Substitutions in a minibinder against a bacterial cofactor biosynthesis protein

The starting design is a helical, 93-residue minibinder that lies across strands and loops of its target, a bacterial dinitrogenase iron-molybdenum cofactor biosynthesis domain-containing protein. All structures and binding effects described here are computed, not measured.

Target sequence: MKILVTTEGENLQAQLDVRFGRAKNFLVYSTDTMKWNIVDNQDNQDAGHGAGVSSAQKVVDLGVTAVVSGHFGPKAYEVLSAAKIMMFSTSDCTVEEAIDRHRNGKLPLVTTPKEPQSH

Starting design: SEFLDFEKGFLELIKKYGLDNEDPTFIELAPYAGYSLFVFEGIKDPKEIFKRAAKILKKQFPDFDPEKMKAIIDIALEQLKKLLIKKLLKELQ

Co-folded model of the target and the binder:
């Protein structure tokens, strides 16, 4: 099973990026082999409208079964959901911690899209 | 971990009932739907968990055999019932 984690960096010790659509990188982790690779998403990091849909389509093309991030926009949620990809939410951790949280059932399944938080 | 014990029991029953030839992605993700409703949404009624898990999984896996989907969700519910009973027995000590 392949799990995708959105990240600011390029390894398991990098921070989770809570922004799904504008995340800098995707870390794709195989639970069967414990191997991983990085997929660049920087073309969506600074995009105007549509970053969520573009990022979601890229994730679909990677053939992952689950995504761990922090926030999923409504359009990204629709694309990932239609592609049979389950979404999980976490924050304030490394990629390795996010994977461990997911593997231990500590992360809520995202079942409805949420509006971006205002700050 | 509590989830890993739940998942192990689920997978043992999947194998026992000959459902281990089904879509491995569905088998790996189905227990997360039921467990998340139980643990994070606080839903304890088995009928409500079944209804909501079926809705989530049907949306994610529209081509999956609906009768096999029901059987697999029922197996997850059996393991969630065991978890609930274990928690209640600890509280009664």
């Amino acid at each position: 099973m392949k799990i995708l984690v959105t990240t600011e960096g390029e390894n398991l010790q990098a921070q989770l990026d809570v922004r799904f659509g504008r995340a800098k990188n995707f870390l794709v982790y195989s639970t069967d082999t414990m191997k991983w690779n990085i997929v660049d998403n920087q073309d969506n990091q600074d995009a105007g409208h549509g970053a969520g849909v573009s990022s979601a389509q890229k994730v679909v093309d990677l053939g992952v079964t689950a995504v761990v991030s922090g926030h999923f926009g409504p359009k990204a949620y629709e694309v990932l959901s239609a592609a049979k990809i389950m979404m999980f939410s976490t924050s304030d951790c490394t990629v390795e911690e996010a994977i461990d949280r997911h593997r231990n059932g500590k992360l809520p399944l995202v079942t409805t899209p949420k509006e971006p938080q205002s700050h | 971990s509590e989830f890993l014990d739940f998942e192990k029991g689920f997978l043992e029953l999947i194998k026992k009932y000959g459902l281990d030839n089904e879509d491995p992605t569905f088998i790996e993700l189905a227990p997360y739907a039921g467990y998340s409703l139980f643990v994070f949404e606080g839903i304890k009624d088995p009928k409500e968990i079944f209804k909501r898990a079926a809705k989530i999984l049907k949306k994610q896996f529209p081509d999956f055999d609906p009768e096999k989907m029901k059987a697999i969700i029922d197996i997850a519910l059996e393991q969630l019932k065991k978890l609930l009973i274990k928690k209640l027995l600890k509280e009664l000590q």

The binder's second helix supplies much of the interface, setting Leu29 against target Met86, Tyr32 against target Phe88 and His102, and Phe40 along the target loop from Lys106 to Pro108. Its third helix and the following loop reach target Lys84 to Met86, while its amino terminus meets target Asn104. Each variant is made from, and compared with, the best design so far, called the reference.

1. What does D20E/Q60Y do, when binder Asp20 has no lasting target contact and Gln60 touches target Met86 and hydrogen-bonds to the Ile85 backbone? The variant ranks far higher and becomes the reference. Tyr60 keeps that bond and lies against target Ser81, Lys84, Ile85 and Met86, while binder Glu20 stays out of the interface. The ring's broader coverage is the likely reason, though the substitutions are not tested separately.

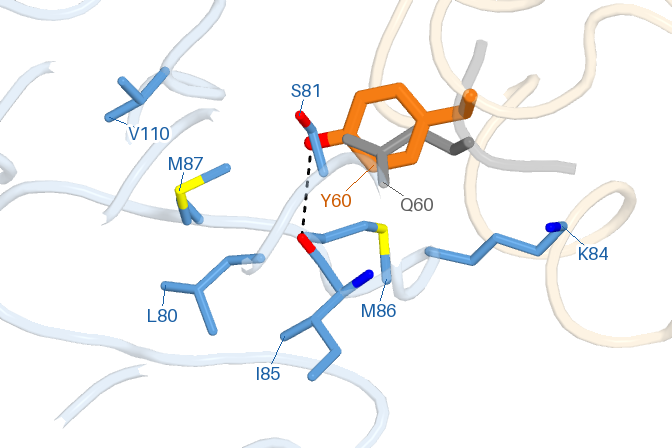
Q60Y beside target Ser81 and Lys84 to Met86, with the old side chain gray, the new one orange and target residues blue. Only one of the repeated predictions is pictured each time, with dashes for its possible hydrogen bonds; the text follows the consensus of the predictions, so the two can differ.

2. How does S1H/Y32W fare, given that binder Ser1 hydrogen-bonds to target Asn104, and binder Tyr32 touches target Phe88 and bonds to the His102 backbone? It is predicted to bind worse. Trp32 spreads onto target Met86 and Gly105 but lacks the backbone bond, and binder His1 only grazes Asn104. Either the bulkier ring or the loosened amino terminus could be responsible.

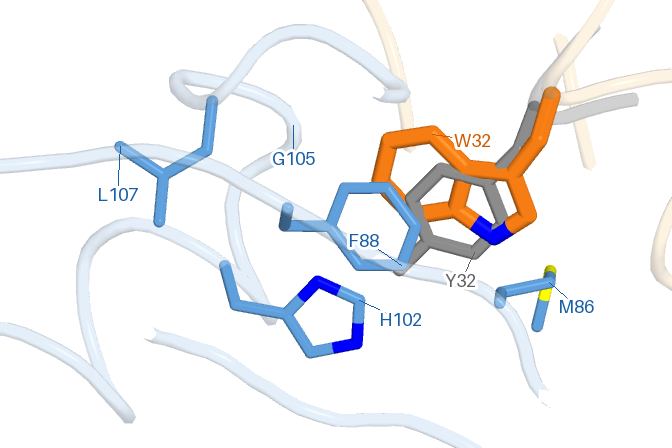
Y32W among target Met86, Phe88, His102 and Gly105.

3. What comes of F40H/K87R, where binder Phe40 rests on target Lys106 to Pro108 and binder Lys87 is outside the interface? The pair is predicted to be helpful and is carried forward. His40 keeps the loop contacts and adds a hydrogen bond to the target Gly105 backbone, while Arg87 remains unengaged. A ring with polar nitrogens plausibly suits a loop whose backbone is exposed.

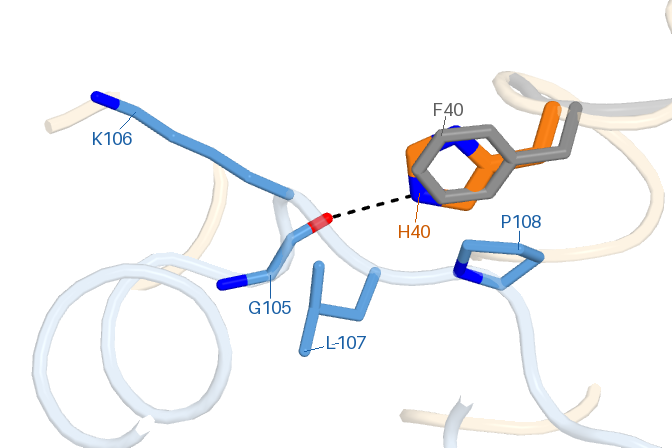
F40H along target Gly105 to Pro108.

4. Can Y32D stand in for the binder tyrosine that touches target Met86 and Phe88 and hydrogen-bonds to His102? This variant ranks far lower. Asp32 hardly reaches Met86 and Phe88 and loses His102, and binder Ser1 lets go of target Asn104. A short, negatively charged side chain is probably costly beside this largely nonpolar patch.

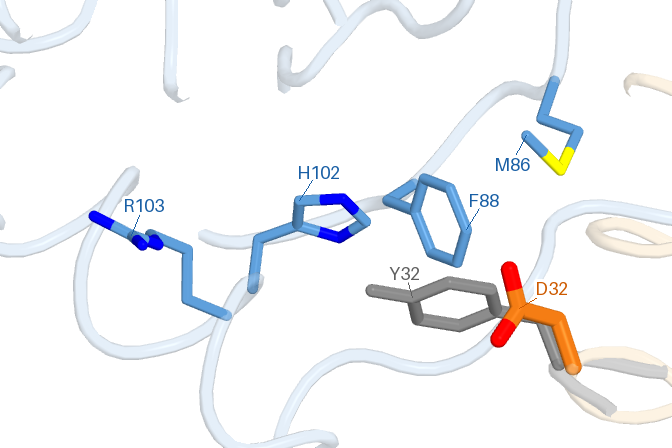
Y32D near target Met86, Phe88 and His102.

5. Does E67K/A76V matter, when binder Glu67 and Ala76 sit in the fourth helix without a persistent target contact? The variant is predicted to bind better and becomes the reference. Neither new residue engages the target, so the contacts do not explain the gain.

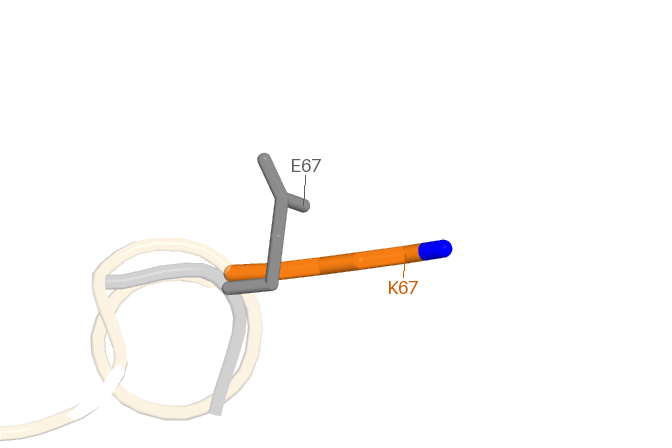
E67K, with no target residue close enough to draw.

6. What about E7R/Q79E, which replaces binder Glu7 in the first helix and Gln79 in the fourth, both free of regular target contact? It ranks higher, and both substitutions are kept. The new side chains also find no lasting partner on the target. Binder Ser36 now settles against target Leu109, but the cause of the improvement is unclear.

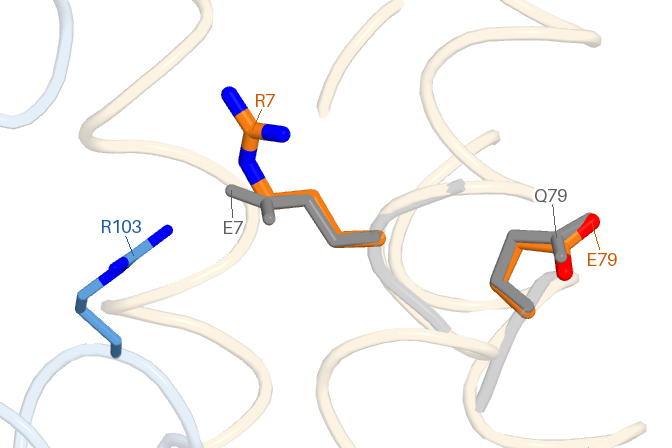
E7R and Q79E, shown with target Arg103.

7. How does E28Y/I56T compare, given that binder Glu28 leans on target Met1 and binder Ile56 on target Thr111? It is predicted to be harmful. Tyr28 adds contact with target Thr65 and a hydrogen bond to His102, but binder Thr56 only skims the target, and binder Tyr60 loses its bond to target Ile85. Gains at one spot may be outweighed by a poorer fit elsewhere.

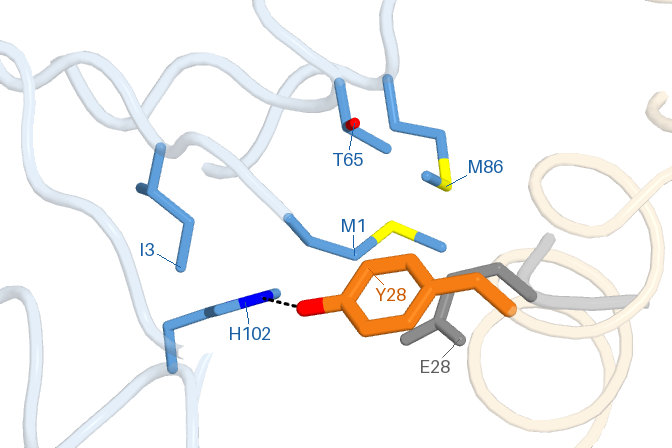
E28Y near target Met1, Thr65 and His102.

8. What happens when Y60W enlarges the binder ring that covers target Ser81 and Lys84 to Met86? Predicted binding is much worse. Trp60 touches the same residues without the hydrogen bond to the target Ile85 backbone, and binder Lys59 loses a salt bridge to target Glu78. The larger ring probably fits awkwardly and disturbs its neighbor.

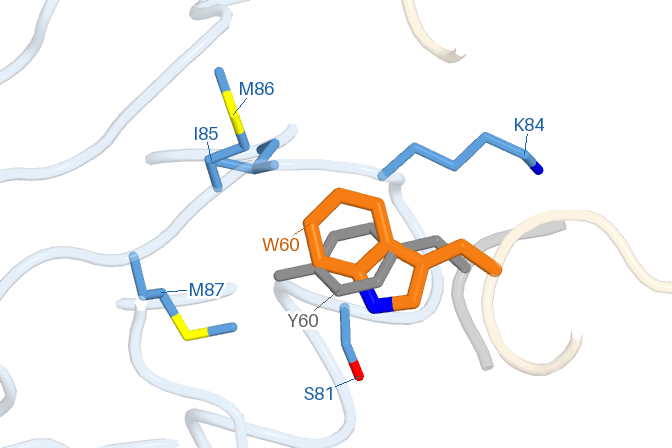
Y60W beside target Ser81 and Lys84 to Met87.

9. Does L89K make a difference, with binder Leu89 lying in the fourth helix, outside the interface? It is predicted to be helpful and joins the reference. Lys89 makes no regular target contact either. Lysine generally suits a solvent-facing site better than leucine, but the interface itself offers no explanation.

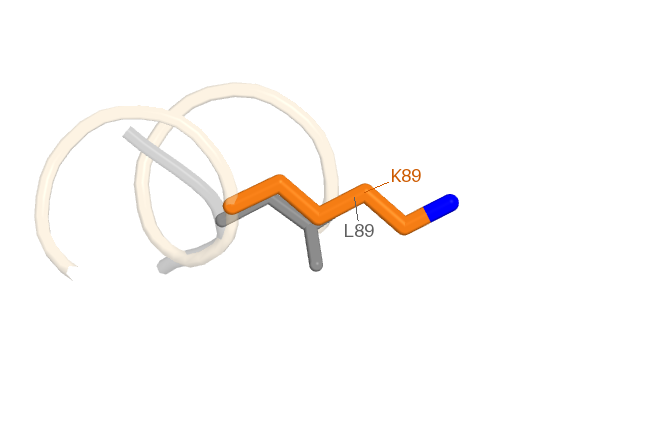
L89K, with no target residue within drawing range.

10. What follows from H40E/Y60K, which replaces the binder rings hydrogen-bonded to the target backbone at Gly105 and Ile85? The variant ranks far lower. No reliable placement of the binder emerges, so its new contacts cannot be described. Swapping both rings for flexible, charged side chains may remove too much support at once.

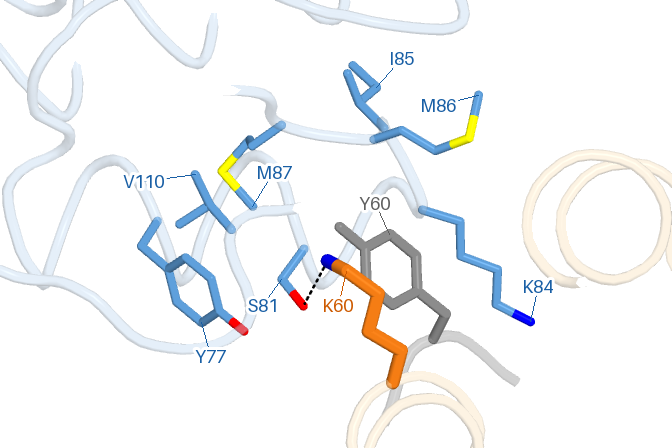
Y60K, shown with target Tyr77, Ser81 and Lys84 to Met87.

11. What is the effect of Y32A/I56V, which trims binder Tyr32, against target Phe88 and His102, and binder Ile56, against target Thr111? It is predicted to be harmless, ranking about level, and the reference stays. Val56 still meets Thr111, while Ala32 makes only glancing contact. The tyrosine ring thus seems dispensable, which suggests that aspartate's penalty here comes from its charge.

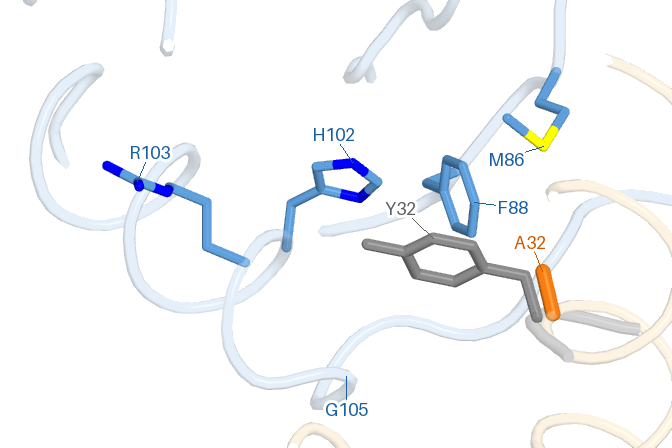
Y32A near target Met86, Phe88 and His102.

12. How does E28K/E41T turn out, when binder Glu28 touches target Met1 and Met86, and binder Glu41 just brushes target Thr111? It is predicted to bind much worse. Lys28 keeps only Met1, and Thr41 has no lasting contact. These changes are small for so large a drop, so the loss of negative charge from the second helix may matter.

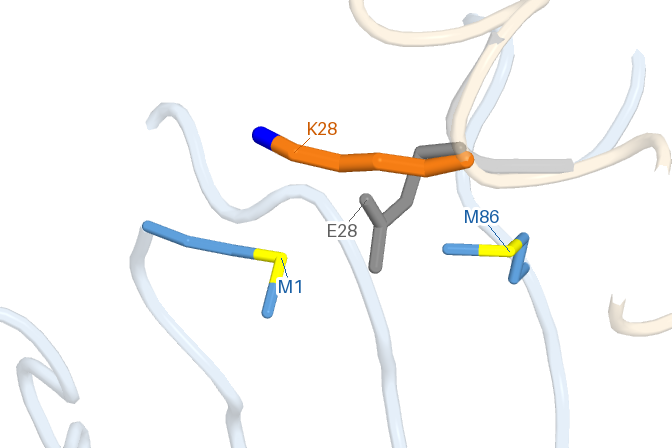
E28K beside target Met1 and Met86.

13. Can Y60E serve where the binder's tyrosine spans target Ser81 and Lys84 to Met86? The substitution is predicted to be very harmful. Glu60 hydrogen-bonds to Ser81 and keeps a backbone bond to Lys84, but gives up Ile85 and Met86. Binder Lys59 trades its salt bridge with target Glu78 for a hydrogen bond to Tyr77. Polar links apparently cannot replace the ring's broad contact.

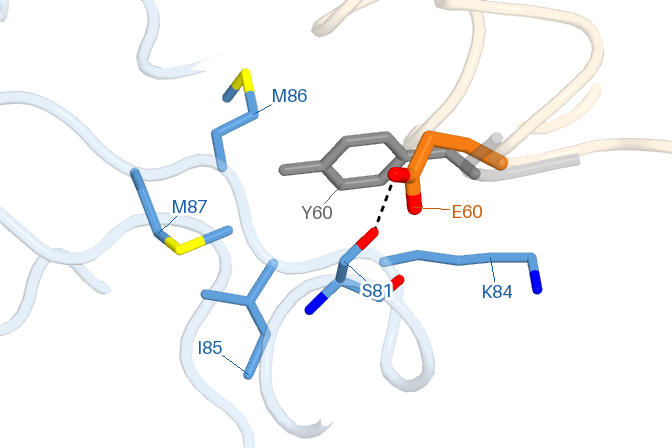
Y60E beside target Ser81 and Lys84 to Met87.

14. Where does A33W/K59H land, given that binder Ala33 scarcely reaches target Leu109 and binder Lys59 pairs with target Glu78? It ranks far lower. Trp33 meets target Met86, and His59 bonds to target Ser81 in place of the salt bridge. Binder Tyr32 and Tyr60 lose their bonds to target His102 and Ile85, so crowding by tryptophan, the missing charge pair or both could be at fault.

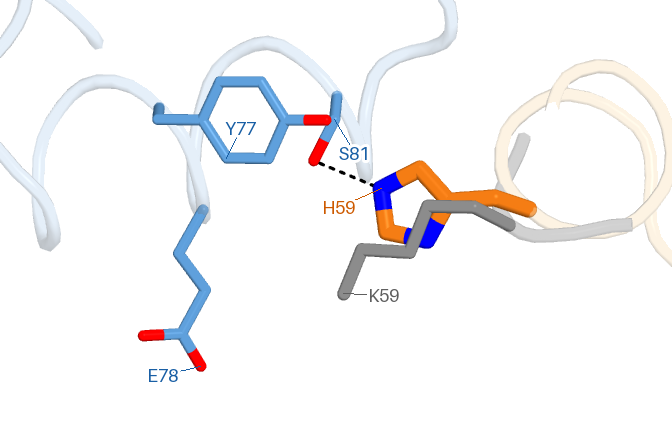
K59H near target Tyr77, Glu78 and Ser81.

15. What does E28K/F61D bring, with binder Glu28 against target Met1 and Met86, and binder Phe61 against target Lys84? Predicted binding is worse. Asp61 forms a salt bridge with Lys84, but Lys28 again loses Met86, and binder Tyr32 loses its bond to target His102. Both variants containing Lys28 fall, which casts suspicion on it without isolating it.

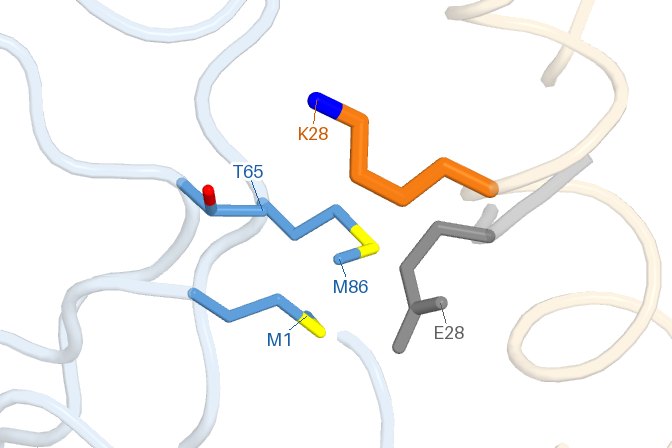
E28K near target Met1, Thr65 and Met86.

16. How does Y32E/S36R perform, when binder Tyr32 and Ser36 hydrogen-bond to the target backbone at His102 and Leu109, respectively? It is predicted to be strongly harmful. Arg36 keeps its bond and lies along target Leu109 and Thr111, but Glu32 retains only target Phe88, and binder Tyr60 loses close packing with target Ile85 and Met86. An acid at position 32 is again a likely liability, though arginine's bulk may contribute.

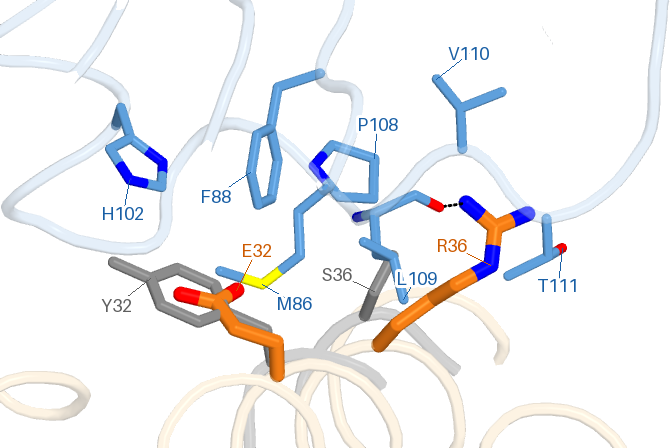
Y32E and S36R with target Phe88, His102, Leu109 and Thr111.

17. What results from Y32R/Y60F, which replaces the binder tyrosines bonded to the target backbone at His102 and Ile85? The variant ranks about the same and is not adopted. Arg32 touches target Phe88 and bonds to both the backbone and side chain of His102, while binder Phe60 touches only target Ser81 and Lys84. A ring of this size may suffice at position 60, or arginine may offset a loss there.

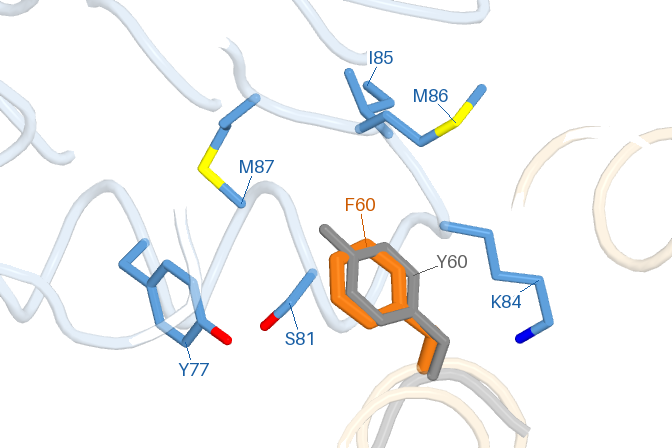
Y60F beside target Ser81 and Lys84 to Met87.

18. What does L29R/H40S change, where binder Leu29 sits on target Met86 and Leu109, and binder His40 follows target Gly105 to Pro108? The variant is predicted to bind far worse. Arg29 bonds to the target backbone at Thr65 and Lys84 but leaves Leu109, and Ser40 keeps only Pro108. Binder Tyr32, Lys59 and Tyr60 also lose polar links, suggesting that the wider interface shifts.

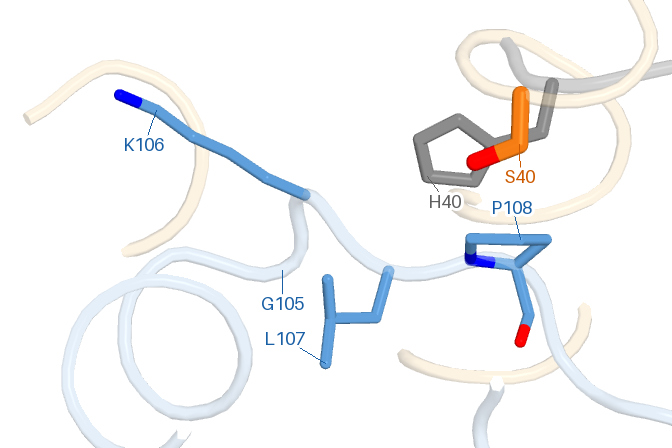
H40S along target Gly105 to Pro108.

19. How does A33T/E41K fare, when binder Ala33 and Glu41 only graze target Leu109 and Thr111, respectively? It ranks much lower. Thr33 now rests on Leu109 and Lys41 has no lasting contact, while binder Tyr60 loses close packing with target Ile85 and Met86. Extra bulk at position 33 or reversed charge at 41 could explain the drop.

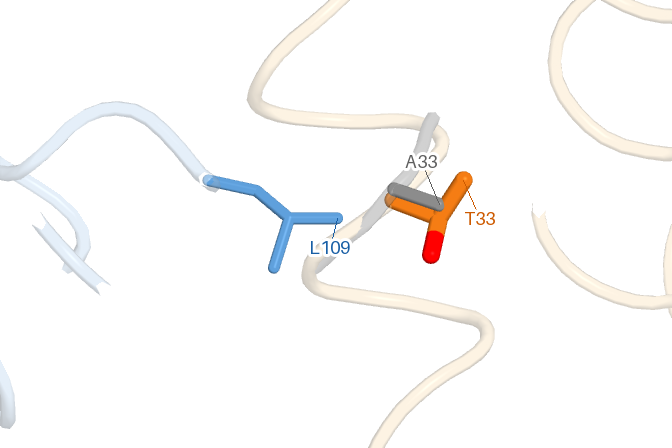
A33T beside target Leu109.

The best design overall is variant 9, which carries E7R/D20E/F40H/Q60Y/E67K/A76V/Q79E/K87R/L89K. It ranks far higher than the start, and its interface is predicted with confidence.

Final design: SEFLDFRKGFLELIKKYGLENEDPTFIELAPYAGYSLFVHEGIKDPKEIFKRAAKILKKYFPDFDPKKMKAIIDIVLEELKKLLIKRLKKELQ

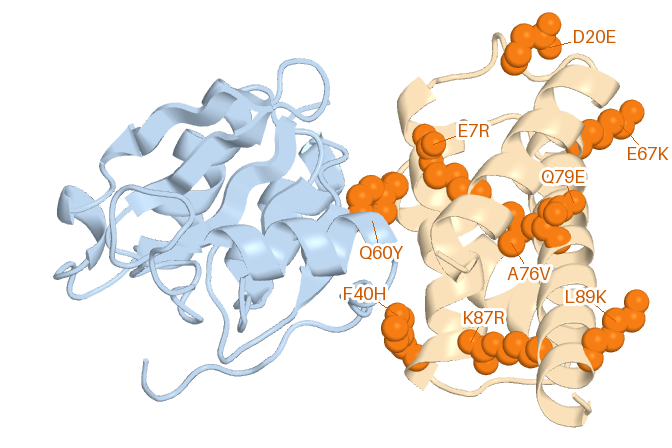
The final complex, with the target pale blue, the binder pale orange and side chains that differ from the start as orange spheres.

The predictions favor a binder with rings on two stretches of this target. At binder position 60, tyrosine covers target Ser81 and Lys84 to Met86 and bonds to the backbone. Tryptophan and glutamate each rank far lower there, while phenylalanine is tolerated alongside Y32R. At binder position 40, histidine appears well suited to the target loop from Gly105 to Pro108, and variants with serine or glutamate rank far lower, although this position is never changed alone. Binder position 32 is more permissive: paired variants with alanine or arginine match tyrosine, whereas acids, and perhaps tryptophan, are best avoided.

On the less direct evidence of paired substitutions, the predictions also favor keeping the binder's nonpolar Leu29, small Ala33 and Ser36, acidic Glu28 and Glu41, and Lys59 opposite target Glu78. Added contacts tend not to pay when existing ones are disturbed. Substitutions outside the interface, mostly in the binder's fourth helix, can also improve predicted binding, for reasons the contacts do not reveal.